Reading the interface between a minibinder and an EthD family reductase

The binder covers a patch of an EthD family reductase made mostly of one helix, flanked by a strand and a small part of another helix. The main helix presents alanines and a glycine among longer, mostly polar side chains, while the strand offers two leucines.

Target sequence: MIRITGTYVWREGARFDHETYEREHMALTRELLTPLGLTRLEAERFLHPKGPRAGEPVAATNAYFASLEQAQAALAQAGAQLAAHVAQYTDLQPQLRLSQLTSIA

Starting binder, 87 residues: MSKEIKEFYKRALKLIKKLSKITNEEKDEKLVKKLFELAEEFGVPLPLTEEDAKEDPILFAIFQAGFFKGASEEAFEKLEKIVEELS

Predicted structure:
């Protein structure tokens, strides 16, 4: 199982609209990636009781695919349209990562 | 999947396969530099810094490929040639 992770890292003076991100961006992500092999989609909201400090993650998107080829092709296909929507909820840029998962339990 | 999605999907897979053959630091640096130059030539957005792109050049190229596709066929063809030359 392959996961694409896009992590938003806090910068002093940044803005992040969690409600728009979780509702509107996740709906778009699901719509665009489902025909491209998406098997699971998660939005993480990182918990910061005193507010985030610069360098701390505030949110992450986790998108799951059966294979590396599907994950990479989906990113190439839909990445630009997804990136264009980011400005609707933040002035941060996501840091992208690919990982392979082994299910233990 | 639509006909257009299926056709690009196949083309993207070929590009990704060639990208996986770029395996040394010198070629990685050339890839990032050439893609930044190509993006400037066609006015294509660069959502990542050059430093972030250098951290994972193949992932950067895969992500950036969609922006070149969206700009024009010529831009994407030049991307394909760059990857072919480096692979």
């Amino acid at each position: 199982m392959i996961r694409i992770t896009g992590t938003y890292v806090w910068r002093e003076g940044a803005r992040f609209d969690h409600e728009t991100y979780e509702r509107e961006h996740m709906a778009l992500t699901r719509e665009l990636l489902t025909p491209l092999g998406l098997t699971r989609l998660e939005a993480e909201r990182f918990l910061h009781p005193k507010g985030p400090r610069a360098g701390e993650p505030v949110a992450a998107t986790n998108a799951y695919f059966a294979s590396l080829e599907q994950a990479q092709a989906a990113l190439a296909q839909a990445g630009a349209q997804l990136a264009a929507h980011v400005a609707q909820y933040t002035d941060l840029q996501p840091q992208l990562r690919l990982s392979q998962l082994t299910s233990i339990a | 999947m639509s006909k257009e999605i299926k056709e690009f999907y196949k083309r993207a897979l070929k590009l990704i396969k060639k990208l996986s053959k770029i395996t040394n630091e010198e070629k990685d640096e050339k890839l990032v530099k050439k893609l930044f130059e190509l993006a400037e030539e066609f006015g294509v957005p660069l959502p990542l810094t050059e430093e972030d792109a250098k951290e994972d050049p193949i992932l950067f190229a895969i992500f950036q490929a969609g922006f070149f596709k969206g700009a024009s066929e010529e831009a994407f063809e030049k991307l394909e040639k760059i990857v072919e030359e480096l692979s």

The binder's first helix lies against target Glu69, Gln72, Ala73, Ala76 and Gln77. Its fourth helix covers the target from Gln72 to Ala83 and reaches the strand at Leu96 to Leu98. Structures and outcomes here are computed, with a model rather than an experiment settling each answer. Every mutation is in the binder, and each trial is compared with the parent, the best design so far.

Trial 1. Ile5 and Leu13, in the binder's first helix, rest on target Gln77 and on Glu69 and Ala73, respectively. Binder Phe67, in the fourth helix, covers target Ala80 and Ala83. Do Ile5Val, Leu13Phe and Phe67Ile together make the association less stable?

Prediction: Yes, much less stable. The variant cannot be placed on the target with confidence, and the loss cannot be assigned to any one of the three mutations. The parent stays.

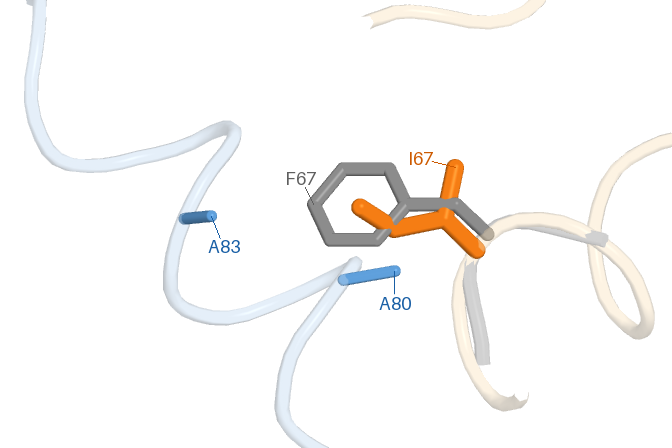
Phe67Ile is overlaid on the parent's pose, with the old side chain gray, the new one orange, and target Ala80 and Ala83 blue. Here and below, any dashes link polar atoms that lie close in one sampled model; the text counts only contacts that most of the models share.

Trial 2. Binder Phe63, in the fourth helix, sits against Leu75 and Gly79 of the target helix and Leu96 of the strand. How is binding affected by Phe63Tyr?

Prediction: Positively, and by a wide margin. Tyr63 touches the same three residues, so the contacts do not explain the gain. Tyrosine keeps the aromatic ring and adds a hydroxyl, though no hydrogen bond to the target is seen. Phe63Tyr is carried forward.

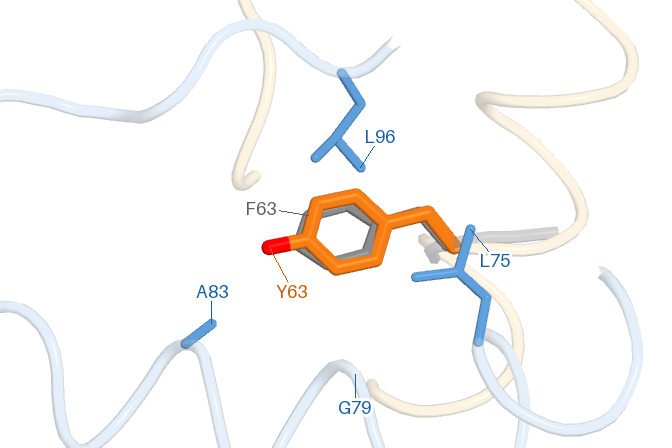
Phe63Tyr is shown with target Leu75, Gly79, Ala83 and Leu96.

Trial 3. Binder Phe8, in the first helix, lies on target Ala76 and Gln77. Binder Leu48, in a loop, grazes target Pro94, and Asp52, in the binder's third helix, has no consistent contact. True or false: the variant with Phe8Tyr, Leu48Gly and Asp52Ala would outperform the parent in binding.

Prediction: False, it would fall far short. Tyr8 only brushes its two former partners, Gly48 grazes target Gln93, and Ala52 stays out of contact. Binder Tyr9 also loses target Leu36. The first helix may be seated less well, or glycine may loosen the loop, but these possibilities cannot be separated.

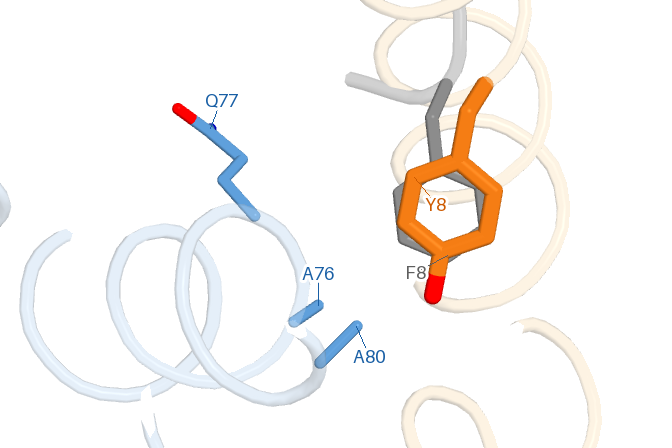
Phe8Tyr is shown with target Ala76, Gln77 and Ala80, the parent overlaid on the variant's pose.

Trial 4. The ring of binder Phe67 lies over target Ala80 and Ala83. Does Phe67Leu make the association less stable?

Prediction: Yes, far less stable. No reliable binding arrangement emerges. Leucine is still hydrophobic, so that property alone seems insufficient. Alanines project very little from a helix, and covering them may take the reach and flat face of a phenyl ring.

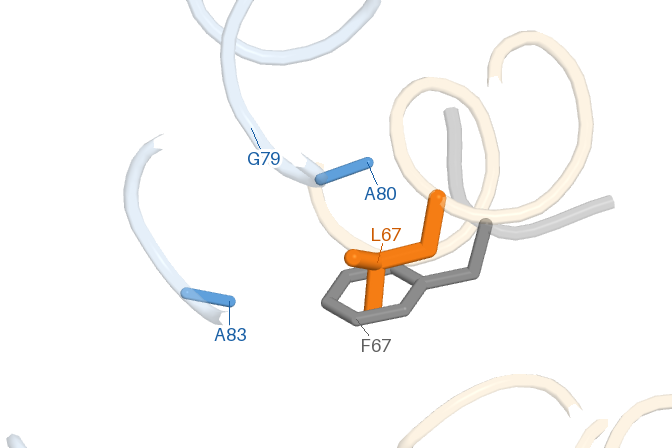
Phe67Leu is shown with target Gly79, Ala80 and Ala83.

Trial 5. Binder Leu13 leans from the first helix onto target Glu69 and Ala73. How is binding affected by Leu13Arg?

Prediction: Negatively, and severely. The position of the binder becomes uncertain. Arginine could in principle pair with the glutamate, but the result suggests that a compact nonpolar side chain suits this spot better than a long charged one.

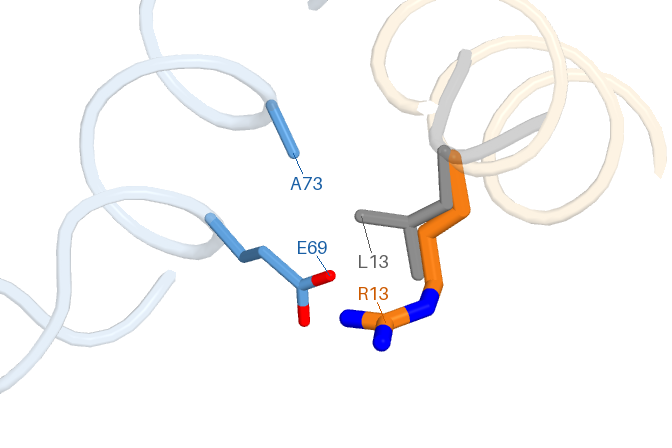
Leu13Arg is overlaid on the parent's pose beside target Glu69 and Ala73.

Trial 6. Binder Ala12, in the first helix, only just reaches target Ala76. True or false: the Ala12Ile variant would bind better than the parent.

Prediction: False, the two would roughly tie. Ile12 settles against target Ala73 and Ala76, but binder Tyr9, Ile16 and Ile62 lose their packing with target Leu36, Ala73 and Leu75, respectively. The added bulk seems to trade contact elsewhere for contact here, and the mutation is not kept.

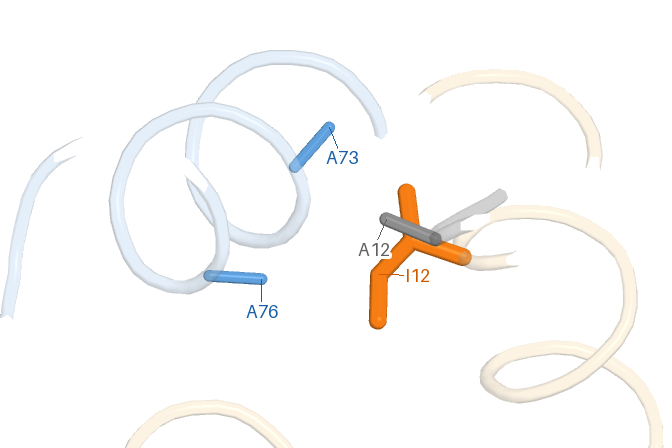
Ala12Ile is shown with target Ala73 and Ala76.

Trial 7. Farther along the first helix, binder Ile16 meets target Gln72 and Ala73. Does Ile16Leu destabilize the association?

Prediction: Yes, greatly. The model offers no trustworthy complex from which to read new contacts. Leucine and isoleucine are isomers, so shape is the likely issue: isoleucine branches next to the backbone, leucine one carbon farther out.

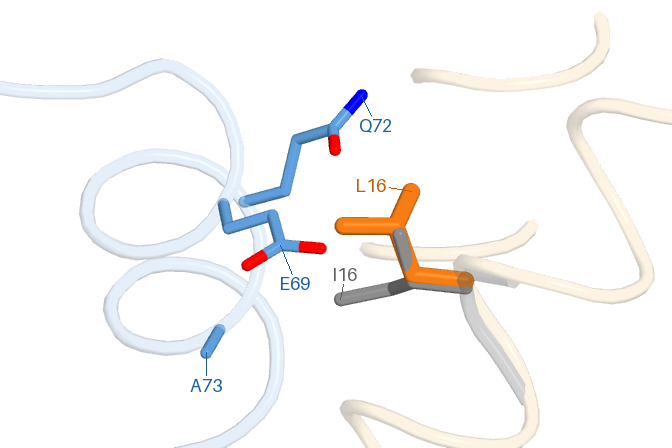
Ile16Leu is overlaid on the parent's pose beside target Glu69, Gln72 and Ala73.

Trial 8. Binder Leu59, in the fourth helix, nestles against the target strand at Leu96, Arg97 and Leu98. How is binding affected by Leu59Tyr?

Prediction: Very negatively. The binder no longer docks convincingly. A longer, rigid ring may not fit where leucine meets the strand, although there is no dependable structure to confirm a clash.

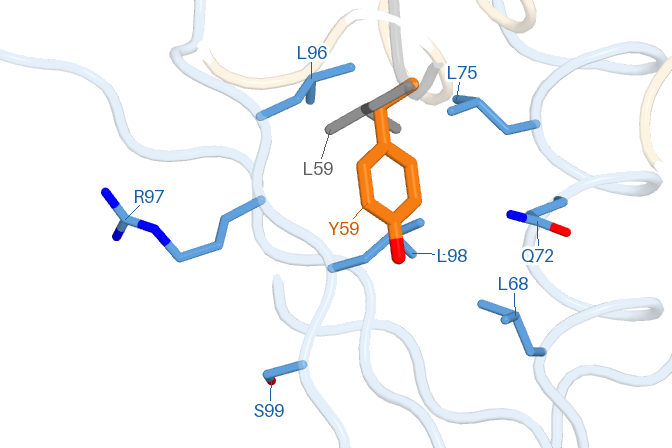
Leu59Tyr is overlaid on the parent's pose among target residues including Leu75, Leu96, Arg97 and Leu98.

Trial 9. Binder Tyr63 spans target Leu75, Gly79 and Leu96. True or false: the Tyr63Asn variant would outperform the parent.

Prediction: False, it would underperform badly. Its placement on the target is unresolved. Glycine leaves a hollow in the target helix that a ring can fill, and a short polar amide probably neither fills it nor suits the flanking leucines.

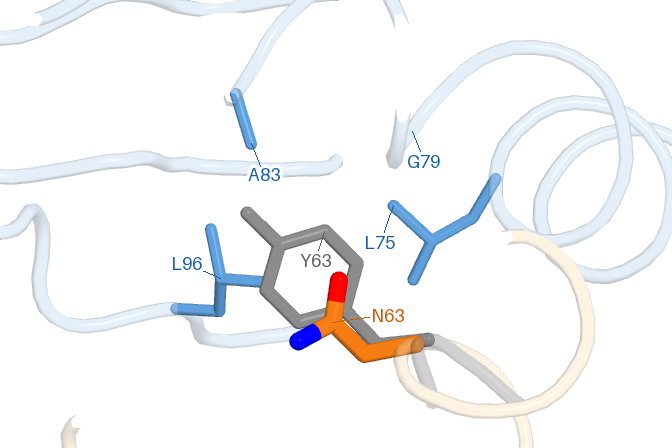
Tyr63Asn is overlaid on the parent's pose beside target Leu75, Gly79, Ala83 and Leu96.

Trial 10. In the parent, Ile5 lightly touches target Leu36 and Gln77. Binder Tyr63 rests on target Leu75, Gly79 and Leu96, and binder Phe67 on target Ala80 and Ala83. Do Ile5Gln, Tyr63Thr and Phe67Val make the association less stable?

Prediction: Yes, by a large margin. No bound geometry can be trusted. Removing both rings is a plausible cause, since replacing either alone with a smaller residue is costly. The contribution of Ile5Gln is unknown.

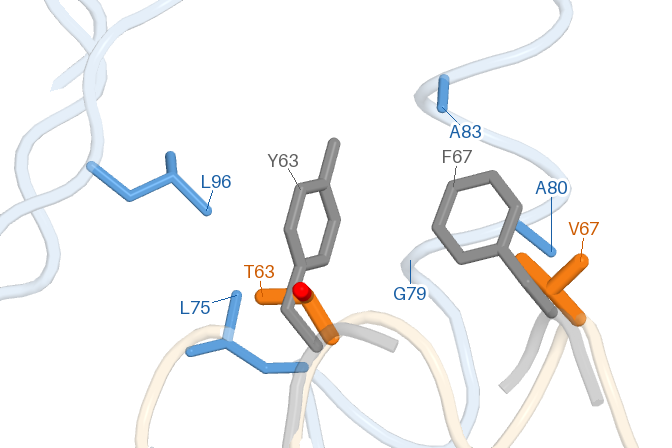
Tyr63Thr and Phe67Val are shown with target Leu75, Gly79, Ala80, Ala83 and Leu96.

Trial 11. Return to binder Ile16, against target Gln72 and Ala73. How is binding affected by Ile16Thr?

Prediction: Negatively, and strongly so. Thr16 keeps target Gln72 but loses Ala73. Threonine branches as isoleucine does, yet is smaller and polar. Taken with Ile16Leu, this suggests that the site needs both isoleucine's shape and its nonpolar bulk.

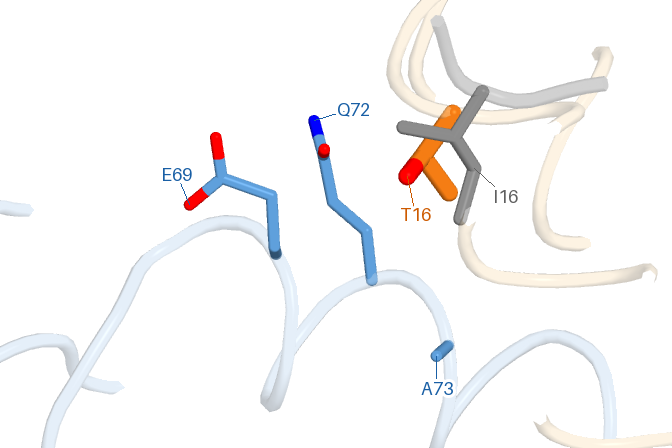
Ile16Thr is shown with target Glu69, Gln72 and Ala73.

Trial 12. Binder Tyr9, in the first helix, contacts target Leu36 and Ala73. True or false: the Tyr9Ser variant would bind better than the parent.

Prediction: False, it would bind less well. Ser9 gives up both contacts and merely skims target Gln77. Serine is probably too short to cross the gap to the target.

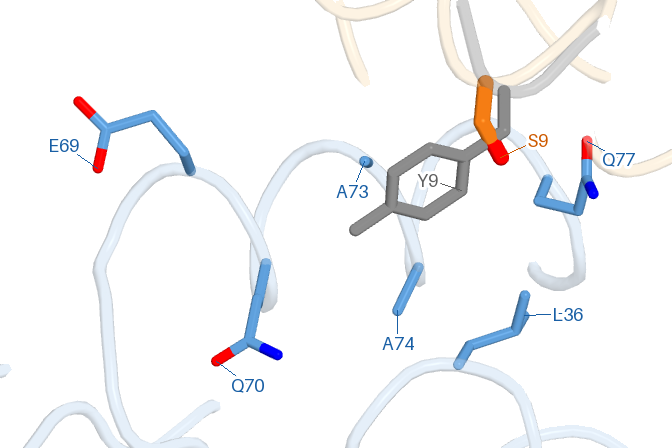
Tyr9Ser is shown with target residues including Leu36, Ala73 and Gln77.

Trial 13. Binder Gly70, in the fourth helix, makes no lasting contact with the target. Does Gly70Glu make the association less stable?

Prediction: No, it becomes more stable. Glu70 reaches the edge of target Ala80 and Gln81, a touch too light to explain much. Glutamate favors a helix more than glycine does, so it may steady the helix bearing binder Tyr63 and Phe67. Gly70Glu joins the parent.

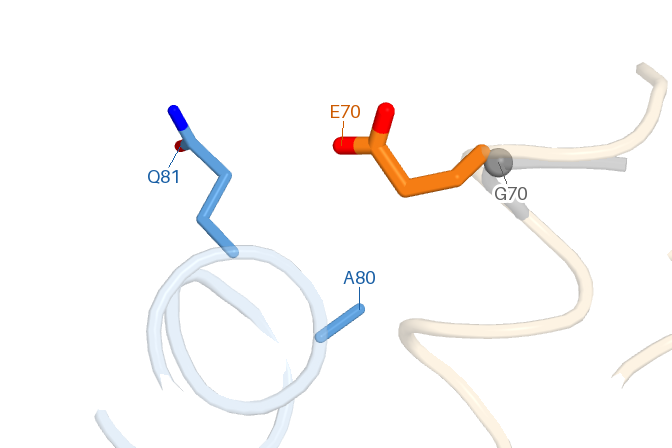
Gly70Glu is shown with target Ala80 and Gln81.

Trial 14. Binder Ile5 brushes target Leu36 and Gln77, binder Tyr9 lies on target Leu36 and Ala73, and binder Asp52 has no regular partner on the target. How is binding affected by Ile5Glu, Tyr9Arg and Asp52Glu together?

Prediction: Positively. Glu5 makes a backbone hydrogen bond with target Gln77, while Arg9 lies along target Ala73 and Gln77 and also hydrogen bonds to that glutamine. Glu52 grazes target Gln95, and binder Met1 picks up target Leu36. Arginine's length and hydrogen bond donors may suit this polar edge, but no single mutation can be credited. All three are carried forward.

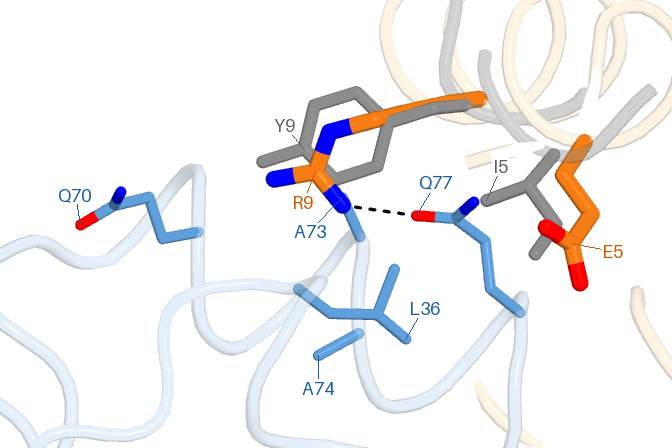
Tyr9Arg and Ile5Glu are shown with target residues including Leu36, Ala73 and Gln77.

Trial 15. Binder Glu5 has its backbone hydrogen bond with target Gln77, binder Leu13 meets target Glu69 and Ala73, and binder Phe67 covers target Ala80 and Ala83. True or false: the variant with Glu5Asn, Leu13His and Phe67Trp would outperform the parent.

Prediction: False, it would do far worse. All those contacts persist, and His13 even adds a hydrogen bond to target Glu69, so the contacts do not account for the loss. Burying a polar histidine or accommodating a bulky tryptophan could be costly, but neither is tested alone.

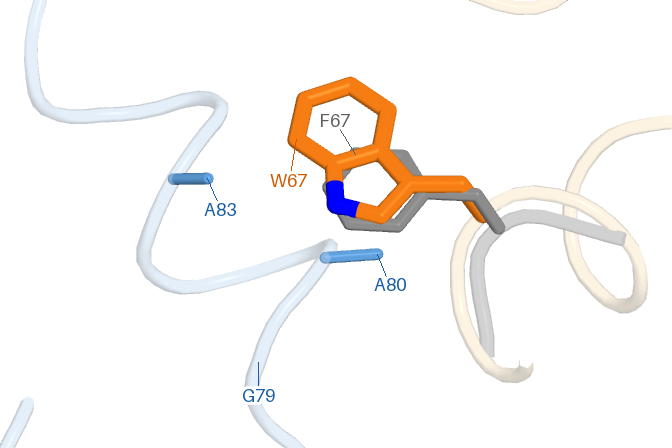
Phe67Trp is shown with target Gly79, Ala80 and Ala83.

Trial 16. Binder Thr23 sits in a loop without sustained target contact. Does Thr23Ser make the association less stable?

Prediction: No, stability is about the same. Ser23 also stays off the interface, where losing a methyl group probably matters little. The parent keeps its threonine.

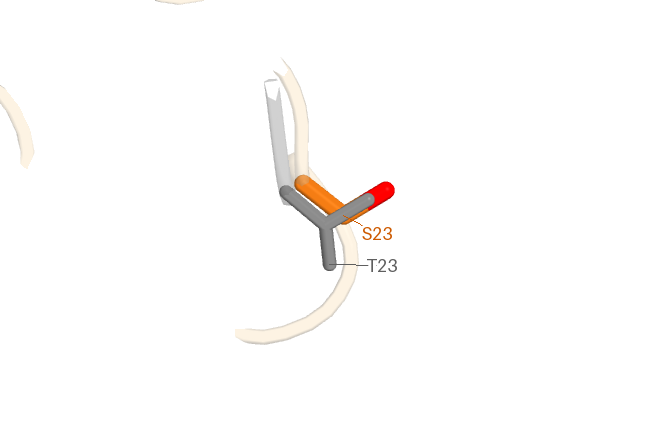
Thr23Ser is shown with no target residue close enough to draw.

The best design overall comes from trial 14 and carries Ile5Glu, Tyr9Arg, Asp52Glu, Phe63Tyr and Gly70Glu. Its interface is modelled with confidence, and it is predicted to bind far better than the starting design.

Final binder: MSKEEKEFRKRALKLIKKLSKITNEEKDEKLVKKLFELAEEFGVPLPLTEEEAKEDPILFAIYQAGFFKEASEEAFEKLEKIVEELS

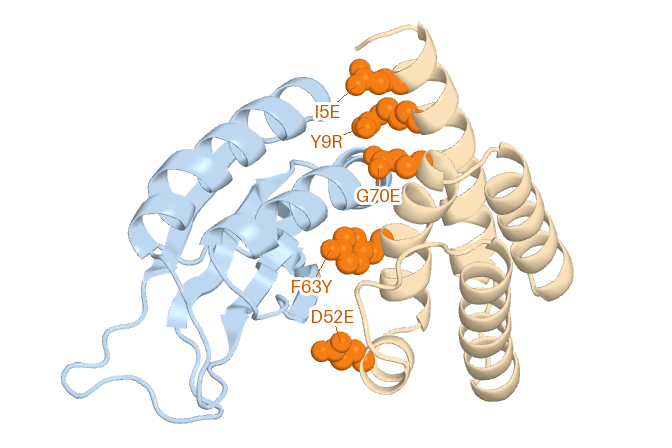
The final complex shows the target in pale blue and the binder in pale orange, with side chains that differ from the start as orange spheres.

What, then, does this target want from a binder? On the binder's fourth helix, the predictions favor Leu59 against the strand, Tyr63 over target Gly79 and its neighboring leucines, and Phe67 across target Ala80 and Ala83. Glutamate is preferred to glycine at binder position 70. On the first helix, they favor nonpolar Leu13 and Ile16, with Glu5 and Arg9 as polar partners for target Gln77, a pair supported only in combination with binder Glu52. Binder Phe8 and Ile62 also form part of the interface, though neither is varied alone.

The predictions argue against smaller, nonaromatic side chains at binder positions 63 and 67, tyrosine at 59, arginine at 13, serine at 9, and leucine or threonine at 16. They favor closely fitted rings and aliphatic side chains in the center of the interface, with longer polar residues at its edge.